# Fitting a minibinder to a ribbon-helix-helix protein

A lone phenylalanine sits among the leucines and isoleucines of this binding site, in a greasy patch bordered by charged side chains. It belongs to the target, a CopG-like ribbon-helix-helix domain-containing protein from Cyanophyceae.

Target sequence: MWDDPMELQEMADNERLSVLIPSDLKQEFETLCKVERRSMSAQVVLLIERAVEEAKKQGQIPSEQQTK

Starting minibinder: SIEEEIKKLEKQEKELRKMVAGASDEIKFKYVEFAVLVRIAKAFLENAEKNGTSSDPIIQALINQANPDYGIIMEKLKS

Here is the predicted structure of the unmutated complex.
């Protein structure tokens, strides 16, 4: 049994963010990551980036793009 | 209200976990994406509480990403 199956340490590479994931969900997430050919940490980063991008489009988070 | 939204999503995740048993890979992968989004949002909330700061924009963004996934999964399960 891994020491902390409910915590995804890889998520906190940039900043310390402890994500507690049940082992059942972690295994299924790992399967999804294999299909997508990504690591679990890369997939989480992708999910966060997509959420942030959508928020920028809706004006919830400042976006630097736009007015040009 | 963010705490309430996350609690709602956690309840929905538990229900969906049971409902997607035996479902197609497409449905299961969408559920996994939803469930992980909920866990990430909760992690940001807990981190903000610990540090005495606010991550409301990112947490709300994660919630807004998860909410449509719930509807998509429910629609696919009905068909």

The structures and binding effects described here may be plausible, but all were computed and none was measured.

The 79-residue starting binder, which served as the first lead, laid helix 2 across target Phe29 and the nearby Leu25, Leu47 and Ile48. Its helix 3 rested against the target around Ala51. Each design was built on the current lead and compared with it.

## 1. p.Val36Met and p.Leu62Met

Together, p.Val36Met and p.Leu62Met left predicted binding about the same. In helix 2, binder Met36 kept valine's contacts with target Leu25 and Phe29 but exchanged Leu47 for Ile21. In helix 3, Met62 only grazed target Ile48 and Ala51, where leucine had packed, and binder Ile40 lost target Leu47. Gains and losses may have cancelled, and neither change was kept.

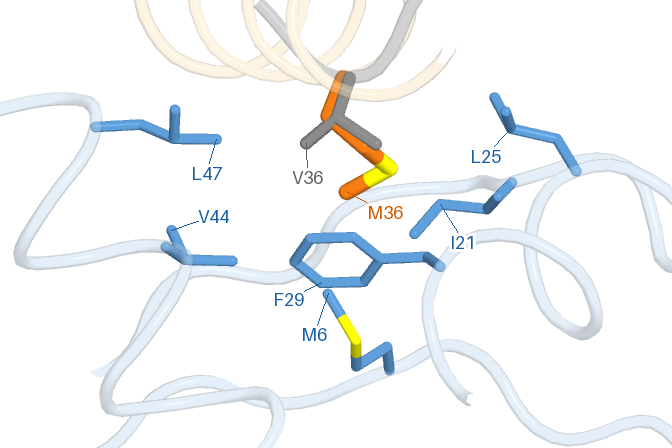
The p.Val36Met change, with the old side chain gray, the new one orange, and target residues including Ile21, Leu25, Phe29 and Leu47 blue. Only one of the repeated predictions is pictured each time, with dashes for its possible hydrogen bonds; the text follows the consensus of the predictions, so the two can differ.

## 2. p.Arg39Tyr, p.Ala61Gln and p.Leu62Tyr

Predicted binding was much weaker with p.Arg39Tyr, p.Ala61Gln and p.Leu62Tyr. Binder Tyr39 added target Leu25, Gln61 hydrogen-bonded to target Gln58 and Gln60, and Tyr62 retained leucine's partners. However, binder Ile40, Ala43 and Asn64 lost their respective contacts with target Ile48, Leu17 and Gln60. The added bulk may have unseated the helices, and the set was dropped.

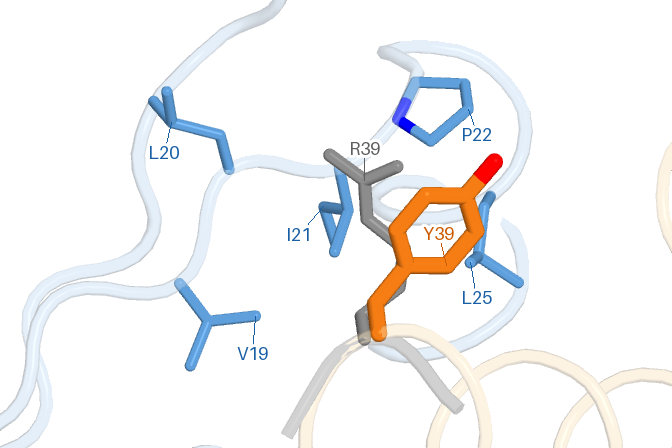
The p.Arg39Tyr change beside target Ile21, Pro22 and Leu25.

## 3. p.Met19Gln

The p.Met19Gln change made no appreciable difference to predicted binding. Neither the greasy nor the polar side chain at this helix 1 position steadily touched the target. The starting design remained the current lead.

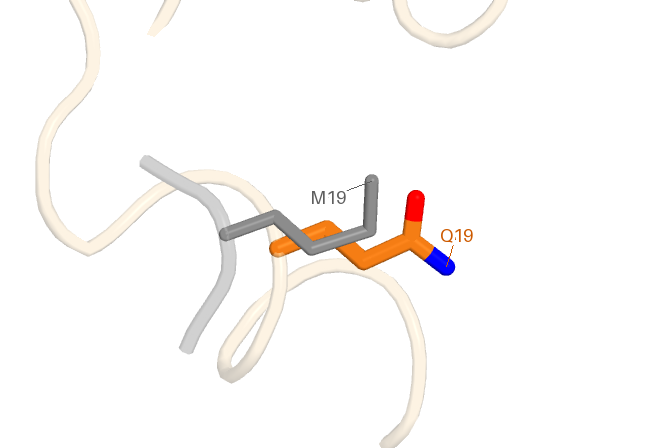
The p.Met19Gln change, with no target residue near enough to draw.

## 4. p.Ile40Val and p.Leu62Tyr

Pairing p.Ile40Val with p.Leu62Tyr made predicted binding far weaker. Binder Ile40 had spanned target Val44, Leu47 and Ile48, whereas valine, a carbon smaller, reached only Ile48. Binder Tyr62 still met target Ile48 and Ala51, but packing against target Leu25 and Ile61 was lost elsewhere. Tyr62 also appeared in design 2, making it a suspect, though a hollow left by valine could have contributed. Both changes were discarded.

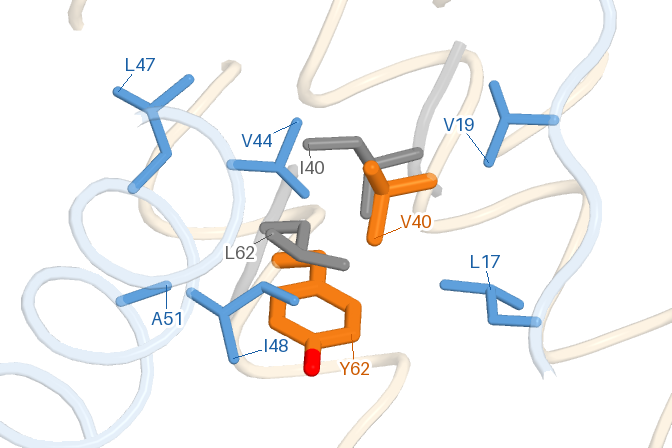
The p.Ile40Val and p.Leu62Tyr changes among target Val44, Leu47, Ile48 and Ala51.

## 5. p.Pro68Lys

With p.Pro68Lys, predicted binding became stronger. Proline had made no steady contact from helix 3, while lysine formed a salt bridge with target Glu54. The benefit may have come from pairing opposite charges, from removing a proline that interrupted helical hydrogen bonding, or from both. Although binder Arg39 lost target Ile21 and binder Leu62 lost target Ala51, this became the current lead.

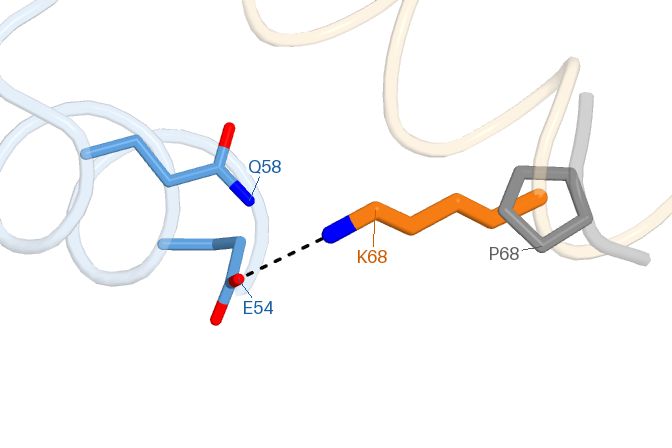
The p.Pro68Lys change near target Glu54 and Gln58.

## 6. p.Arg17Ile and p.Gln65Tyr

Predicted binding held level after p.Arg17Ile and p.Gln65Tyr. In helix 3, Gln65 had touched target Ala51, and the broader tyrosine also covered target Arg50 and Glu54. In helix 1, uncharged Ile17 gave up arginine's salt bridges to target Asp24 and Glu28. Extra packing plausibly offset the lost charge pairing, and the pair was not adopted.

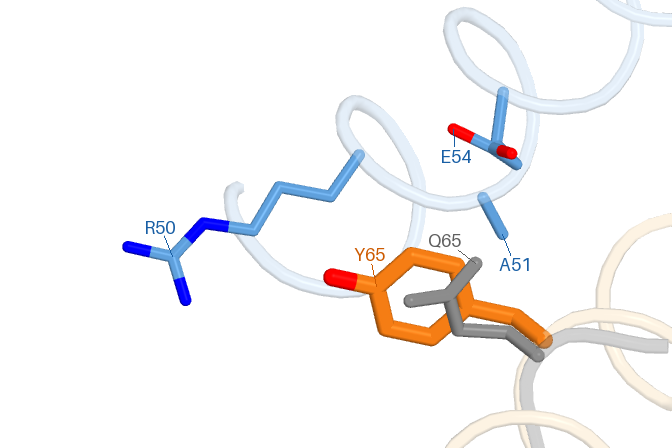
The p.Gln65Tyr change alongside target Arg50, Ala51 and Glu54.

## 7. p.Glu33Asn, p.Gln65Met and p.Lys68Pro

The combination of p.Glu33Asn, p.Gln65Met and p.Lys68Pro gave much weaker predicted binding. Restoring proline removed the salt bridge to target Glu54, and the shorter Asn33 in helix 2 scarcely reached target Leu47. Binder Met65 added target Arg50, but binder Val36 lost target Leu25 and Leu47. Undoing design 5 probably explained part of the decline, and the current lead stood.

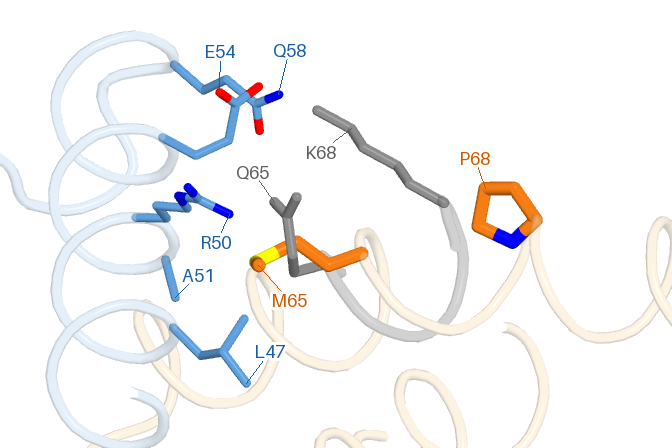
The p.Gln65Met and p.Lys68Pro changes with target Arg50, Ala51 and Glu54.

## 8. p.Val36Met and p.Gln65Tyr

Combining p.Val36Met and p.Gln65Tyr produced stronger predicted binding. Binder Met36 again traded target Leu47 for Ile21 while holding Leu25 and Phe29, and binder Tyr65 lay across target Arg50, Ala51 and Glu54. Flexible methionine suits an uneven greasy surface, and an aromatic ring can rest on the carbon stems of charged residues.

Their earlier companions, p.Leu62Met and p.Arg17Ile, may have masked a benefit, but neither change was tested alone. Both joined Lys68 in the current lead.

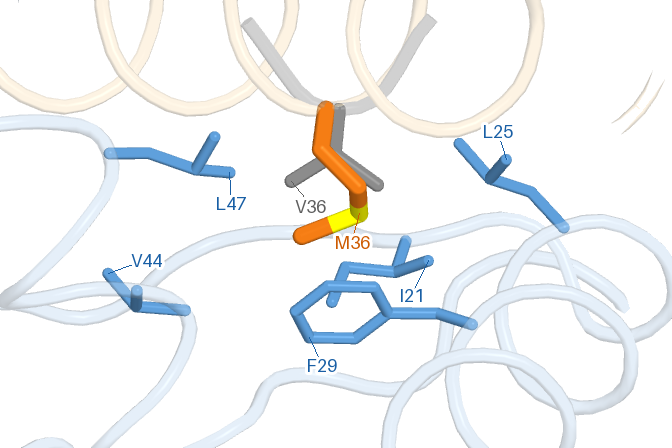
The p.Val36Met change amid target Ile21, Leu25, Phe29 and Leu47.

## 9. p.Met36Trp

Far weaker predicted binding followed p.Met36Trp. Tryptophan kept methionine's partners, added target Met40 and Val44, and hydrogen-bonded to the backbone of target Leu25. Yet binder Ile40 lost target Leu47, suggesting that the large, rigid ring disturbed the surrounding fit. More contact need not mean better packing, and Met36 stayed.

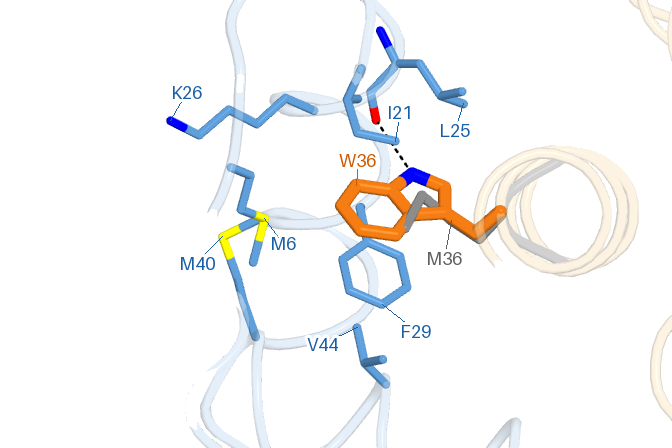
The p.Met36Trp change among target Ile21, Leu25, Phe29, Met40 and Val44.

## 10. p.Arg39His

After p.Arg39His, predicted binding was essentially unchanged. Arginine in helix 2 had rested on target Pro22. Histidine kept that contact, added target Ile21 and hydrogen-bonded to the backbone of target Leu20. Such a bond replaces one with water, which may explain why it brought no clear gain. Arg39 was retained.

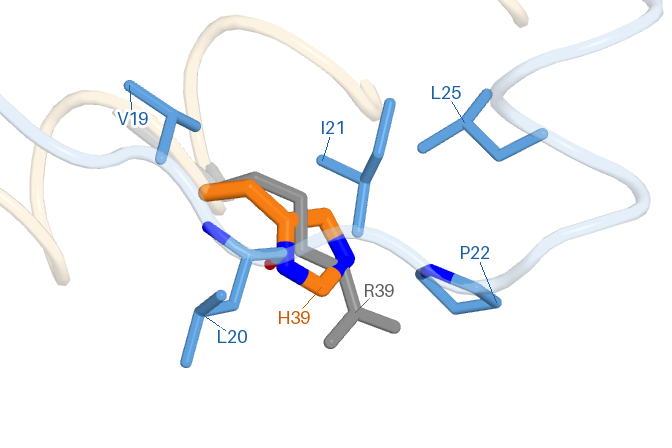
The p.Arg39His change next to target Leu20, Ile21 and Pro22.

## 11. p.Asn47Gln and p.Glu49Gln

The changes p.Asn47Gln and p.Glu49Gln left predicted binding where it was. In helix 2, Asn47 had packed against target Leu17, while glutamine merely brushed target Arg16 and Leu17. Binder position 49 had no steady partner with or without its charge. Both positions seemed peripheral, and the current lead stood.

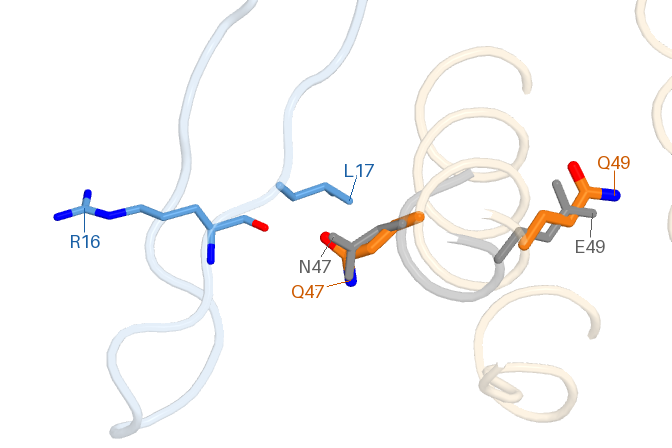
The p.Asn47Gln and p.Glu49Gln changes, shown with target Arg16 and Leu17.

## 12. p.Ile2Asp and p.Ser54Asp

Predicted binding was similar with p.Ile2Asp and p.Ser54Asp. These put negative charges in helix 1 and a binder loop, at positions that had no lasting target contact before or after. Neither was carried forward.

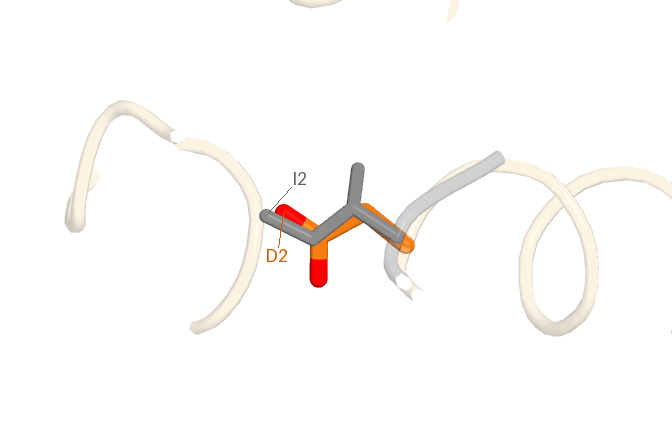
The p.Ile2Asp change, with no target residue within drawing range.

## 13. p.Phe29Glu

Introducing p.Phe29Glu made predicted binding weaker. The binder's own Phe29, in helix 2, had covered target Thr31, Leu32 and Val35, and glutamate held none of them. This isolated change suggested that the largely nonpolar patch favors a hydrophobic cover over a charge. Phenylalanine stayed.

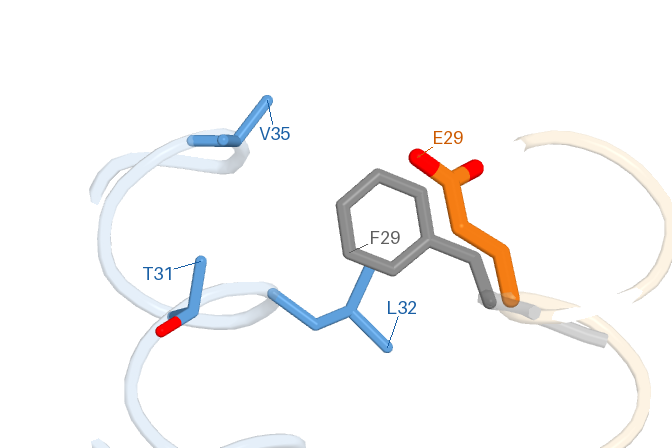
The binder's p.Phe29Glu change opposite target Thr31, Leu32 and Val35.

## 14. p.Val32Leu and p.Lys68Phe

With p.Val32Leu and p.Lys68Phe, predicted binding was much weaker. In helix 2, leucine kept valine's contacts with target Glu28, Phe29 and Leu32, but binder Phe29 lost target Thr31 and binder Met36 lost target Leu25. Binder Lys68 only skimmed target Glu54 in the current lead, and phenylalanine found no steady partner. Crowding at position 32, the lost charge or both could have been responsible, and the pair was dropped.

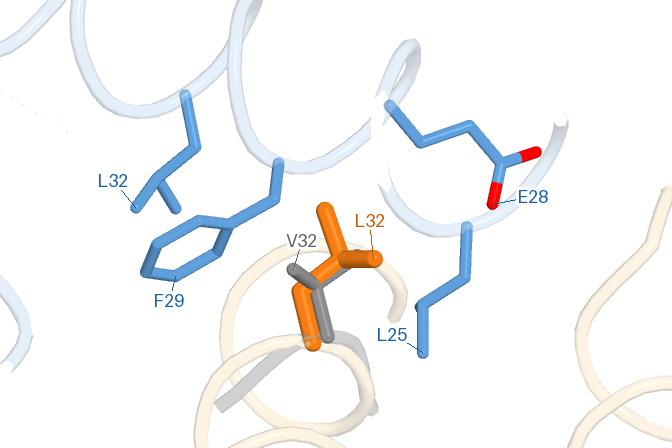
The p.Val32Leu change beside target Leu25, Glu28, Phe29 and Leu32.

## 15. p.Asn47Gln, p.Asp69Thr and p.Lys78Ala

Predicted binding was stronger with p.Asn47Gln, p.Asp69Thr and p.Lys78Ala. Binder Gln47 again replaced packing on target Leu17 with a light touch on Arg16 and Leu17, and helix 3 positions 69 and 78 had no steady target contact in either form. Elsewhere, binder Leu37 gained target Leu47. The contacts at the changed positions did not explain the gain, which may have been indirect. All three changes entered the current lead.

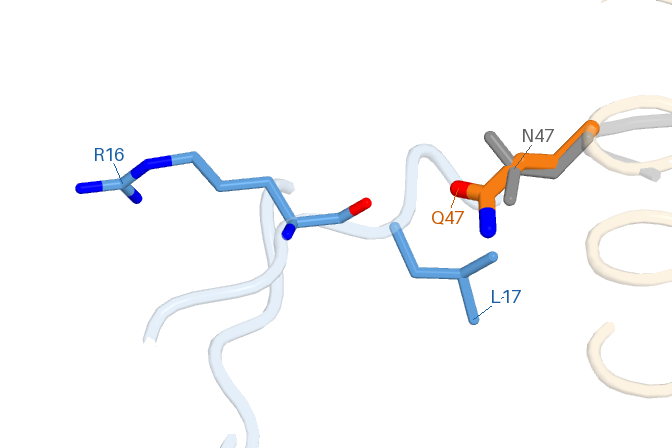
The p.Asn47Gln change near target Arg16 and Leu17.

## 16. p.Ser55Ala

The p.Ser55Ala change had little effect on predicted binding. It removed a hydroxyl from a binder loop position where neither residue steadily engaged the target, and it was not kept.

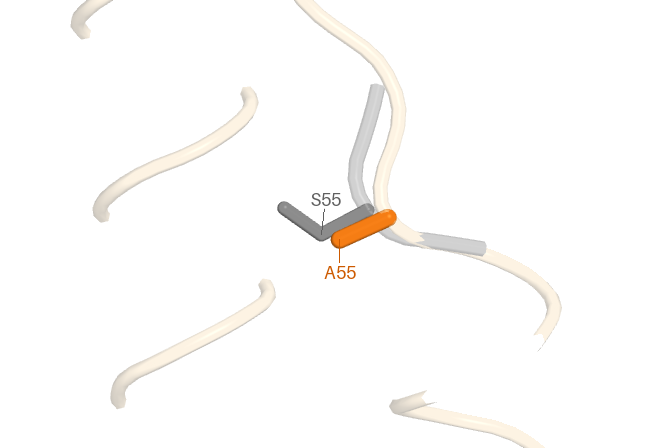
The p.Ser55Ala change, with no target residue close enough to show.

## 17. p.Ala35Met, p.Arg39Tyr and p.Pro57Trp

Together, p.Ala35Met, p.Arg39Tyr and p.Pro57Trp gave weaker predicted binding. In helix 2, Met35 touched target Leu25 as alanine had, and Tyr39 extended from target Pro22 to Ile21 and Leu25. In helix 3, Trp57 packed against target Val52 and Ile61, where proline had only grazed Ile61. Binder Arg17, however, lost its salt bridge to target Glu28. That loss or crowding around target Leu25 may have outweighed the new packing, and the set was discarded.

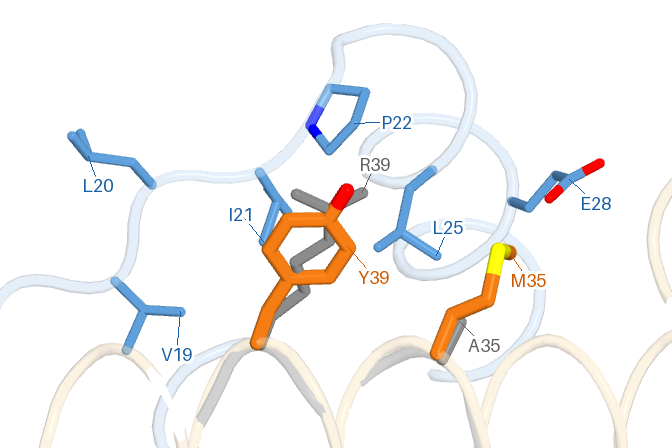
The p.Arg39Tyr and p.Ala35Met changes with target Ile21, Pro22, Leu25 and Glu28.

## 18. p.Arg39His

On the updated lead, p.Arg39His again left predicted binding about the same. As in design 10, histidine kept target Pro22 while adding Ile21 and a hydrogen bond to the Leu20 backbone. The two side chains appeared interchangeable here, and arginine remained.

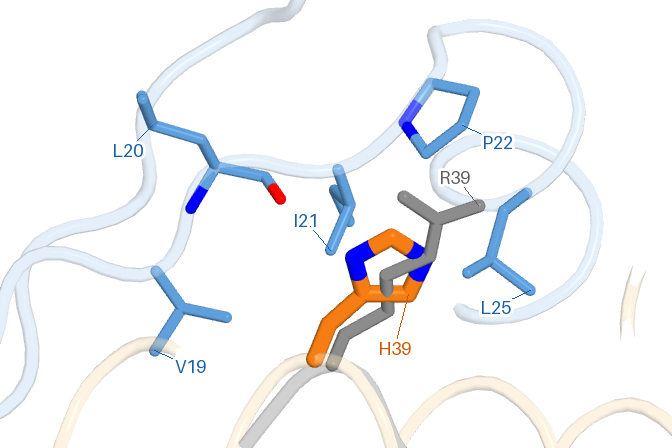
The p.Arg39His change alongside target Leu20, Ile21 and Pro22.

## 19. p.Arg39His and p.Lys42Arg

Predicted binding hardly moved with p.Arg39His and p.Lys42Arg. Binder His39 kept target Pro22, bonded to the Leu20 backbone and this time reached Leu25, while binder Ile40 gained target Val19. Position 42 in helix 2 stayed positive and without a steady partner. The extra contacts brought no evident advantage, and neither change was adopted.

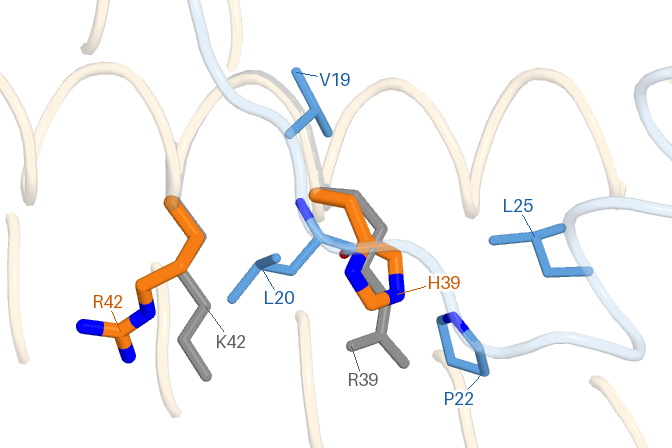
The p.Arg39His and p.Lys42Arg changes with target Val19, Leu20, Pro22 and Leu25.

## The final design

Design 15 was the best overall, carrying p.Val36Met, p.Asn47Gln, p.Gln65Tyr, p.Pro68Lys, p.Asp69Thr and p.Lys78Ala. Its predicted binding was much stronger than that of the starting design, and its interface was modelled with confidence.

Final sequence: SIEEEIKKLEKQEKELRKMVAGASDEIKFKYVEFAMLVRIAKAFLEQAEKNGTSSDPIIQALINYANKTYGIIMEKLAS

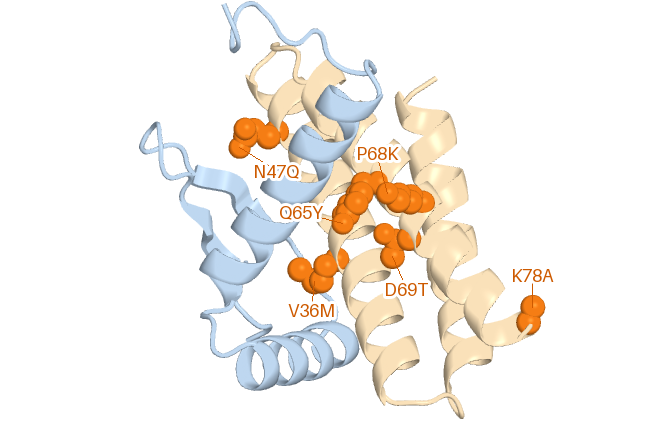
The whole final complex, with the target pale blue, the binder pale orange and the side chains that differ from the start as orange spheres.

## What this target wants from a binder

The predictions favor a closely fitted hydrophobic face on helix 2. Binder Phe29 covered target Thr31, Leu32 and Val35, binder Val32 and Met36 met target Phe29, and binder Ile40 spanned target Val44, Leu47 and Ile48. Binder Ala43 and Phe44 extended that face to target Leu17.

On helix 3, they favor leucine at 62 against target Ile48 and Ala51, tyrosine at 65 (in company with Met36), and lysine rather than proline at 68, within reach of target Glu54. Binder Arg17 supplied another positive charge opposite target Glu28.

The predictions argue against glutamate at binder position 29 and tryptophan at 36. Leucine at 32, tyrosine at 39 or 62, and valine at 40 also deserve caution, although they appeared only in combinations. Overall, the modelled interface favors side chains that fit without displacing their neighbors, with complementary charges around the edge.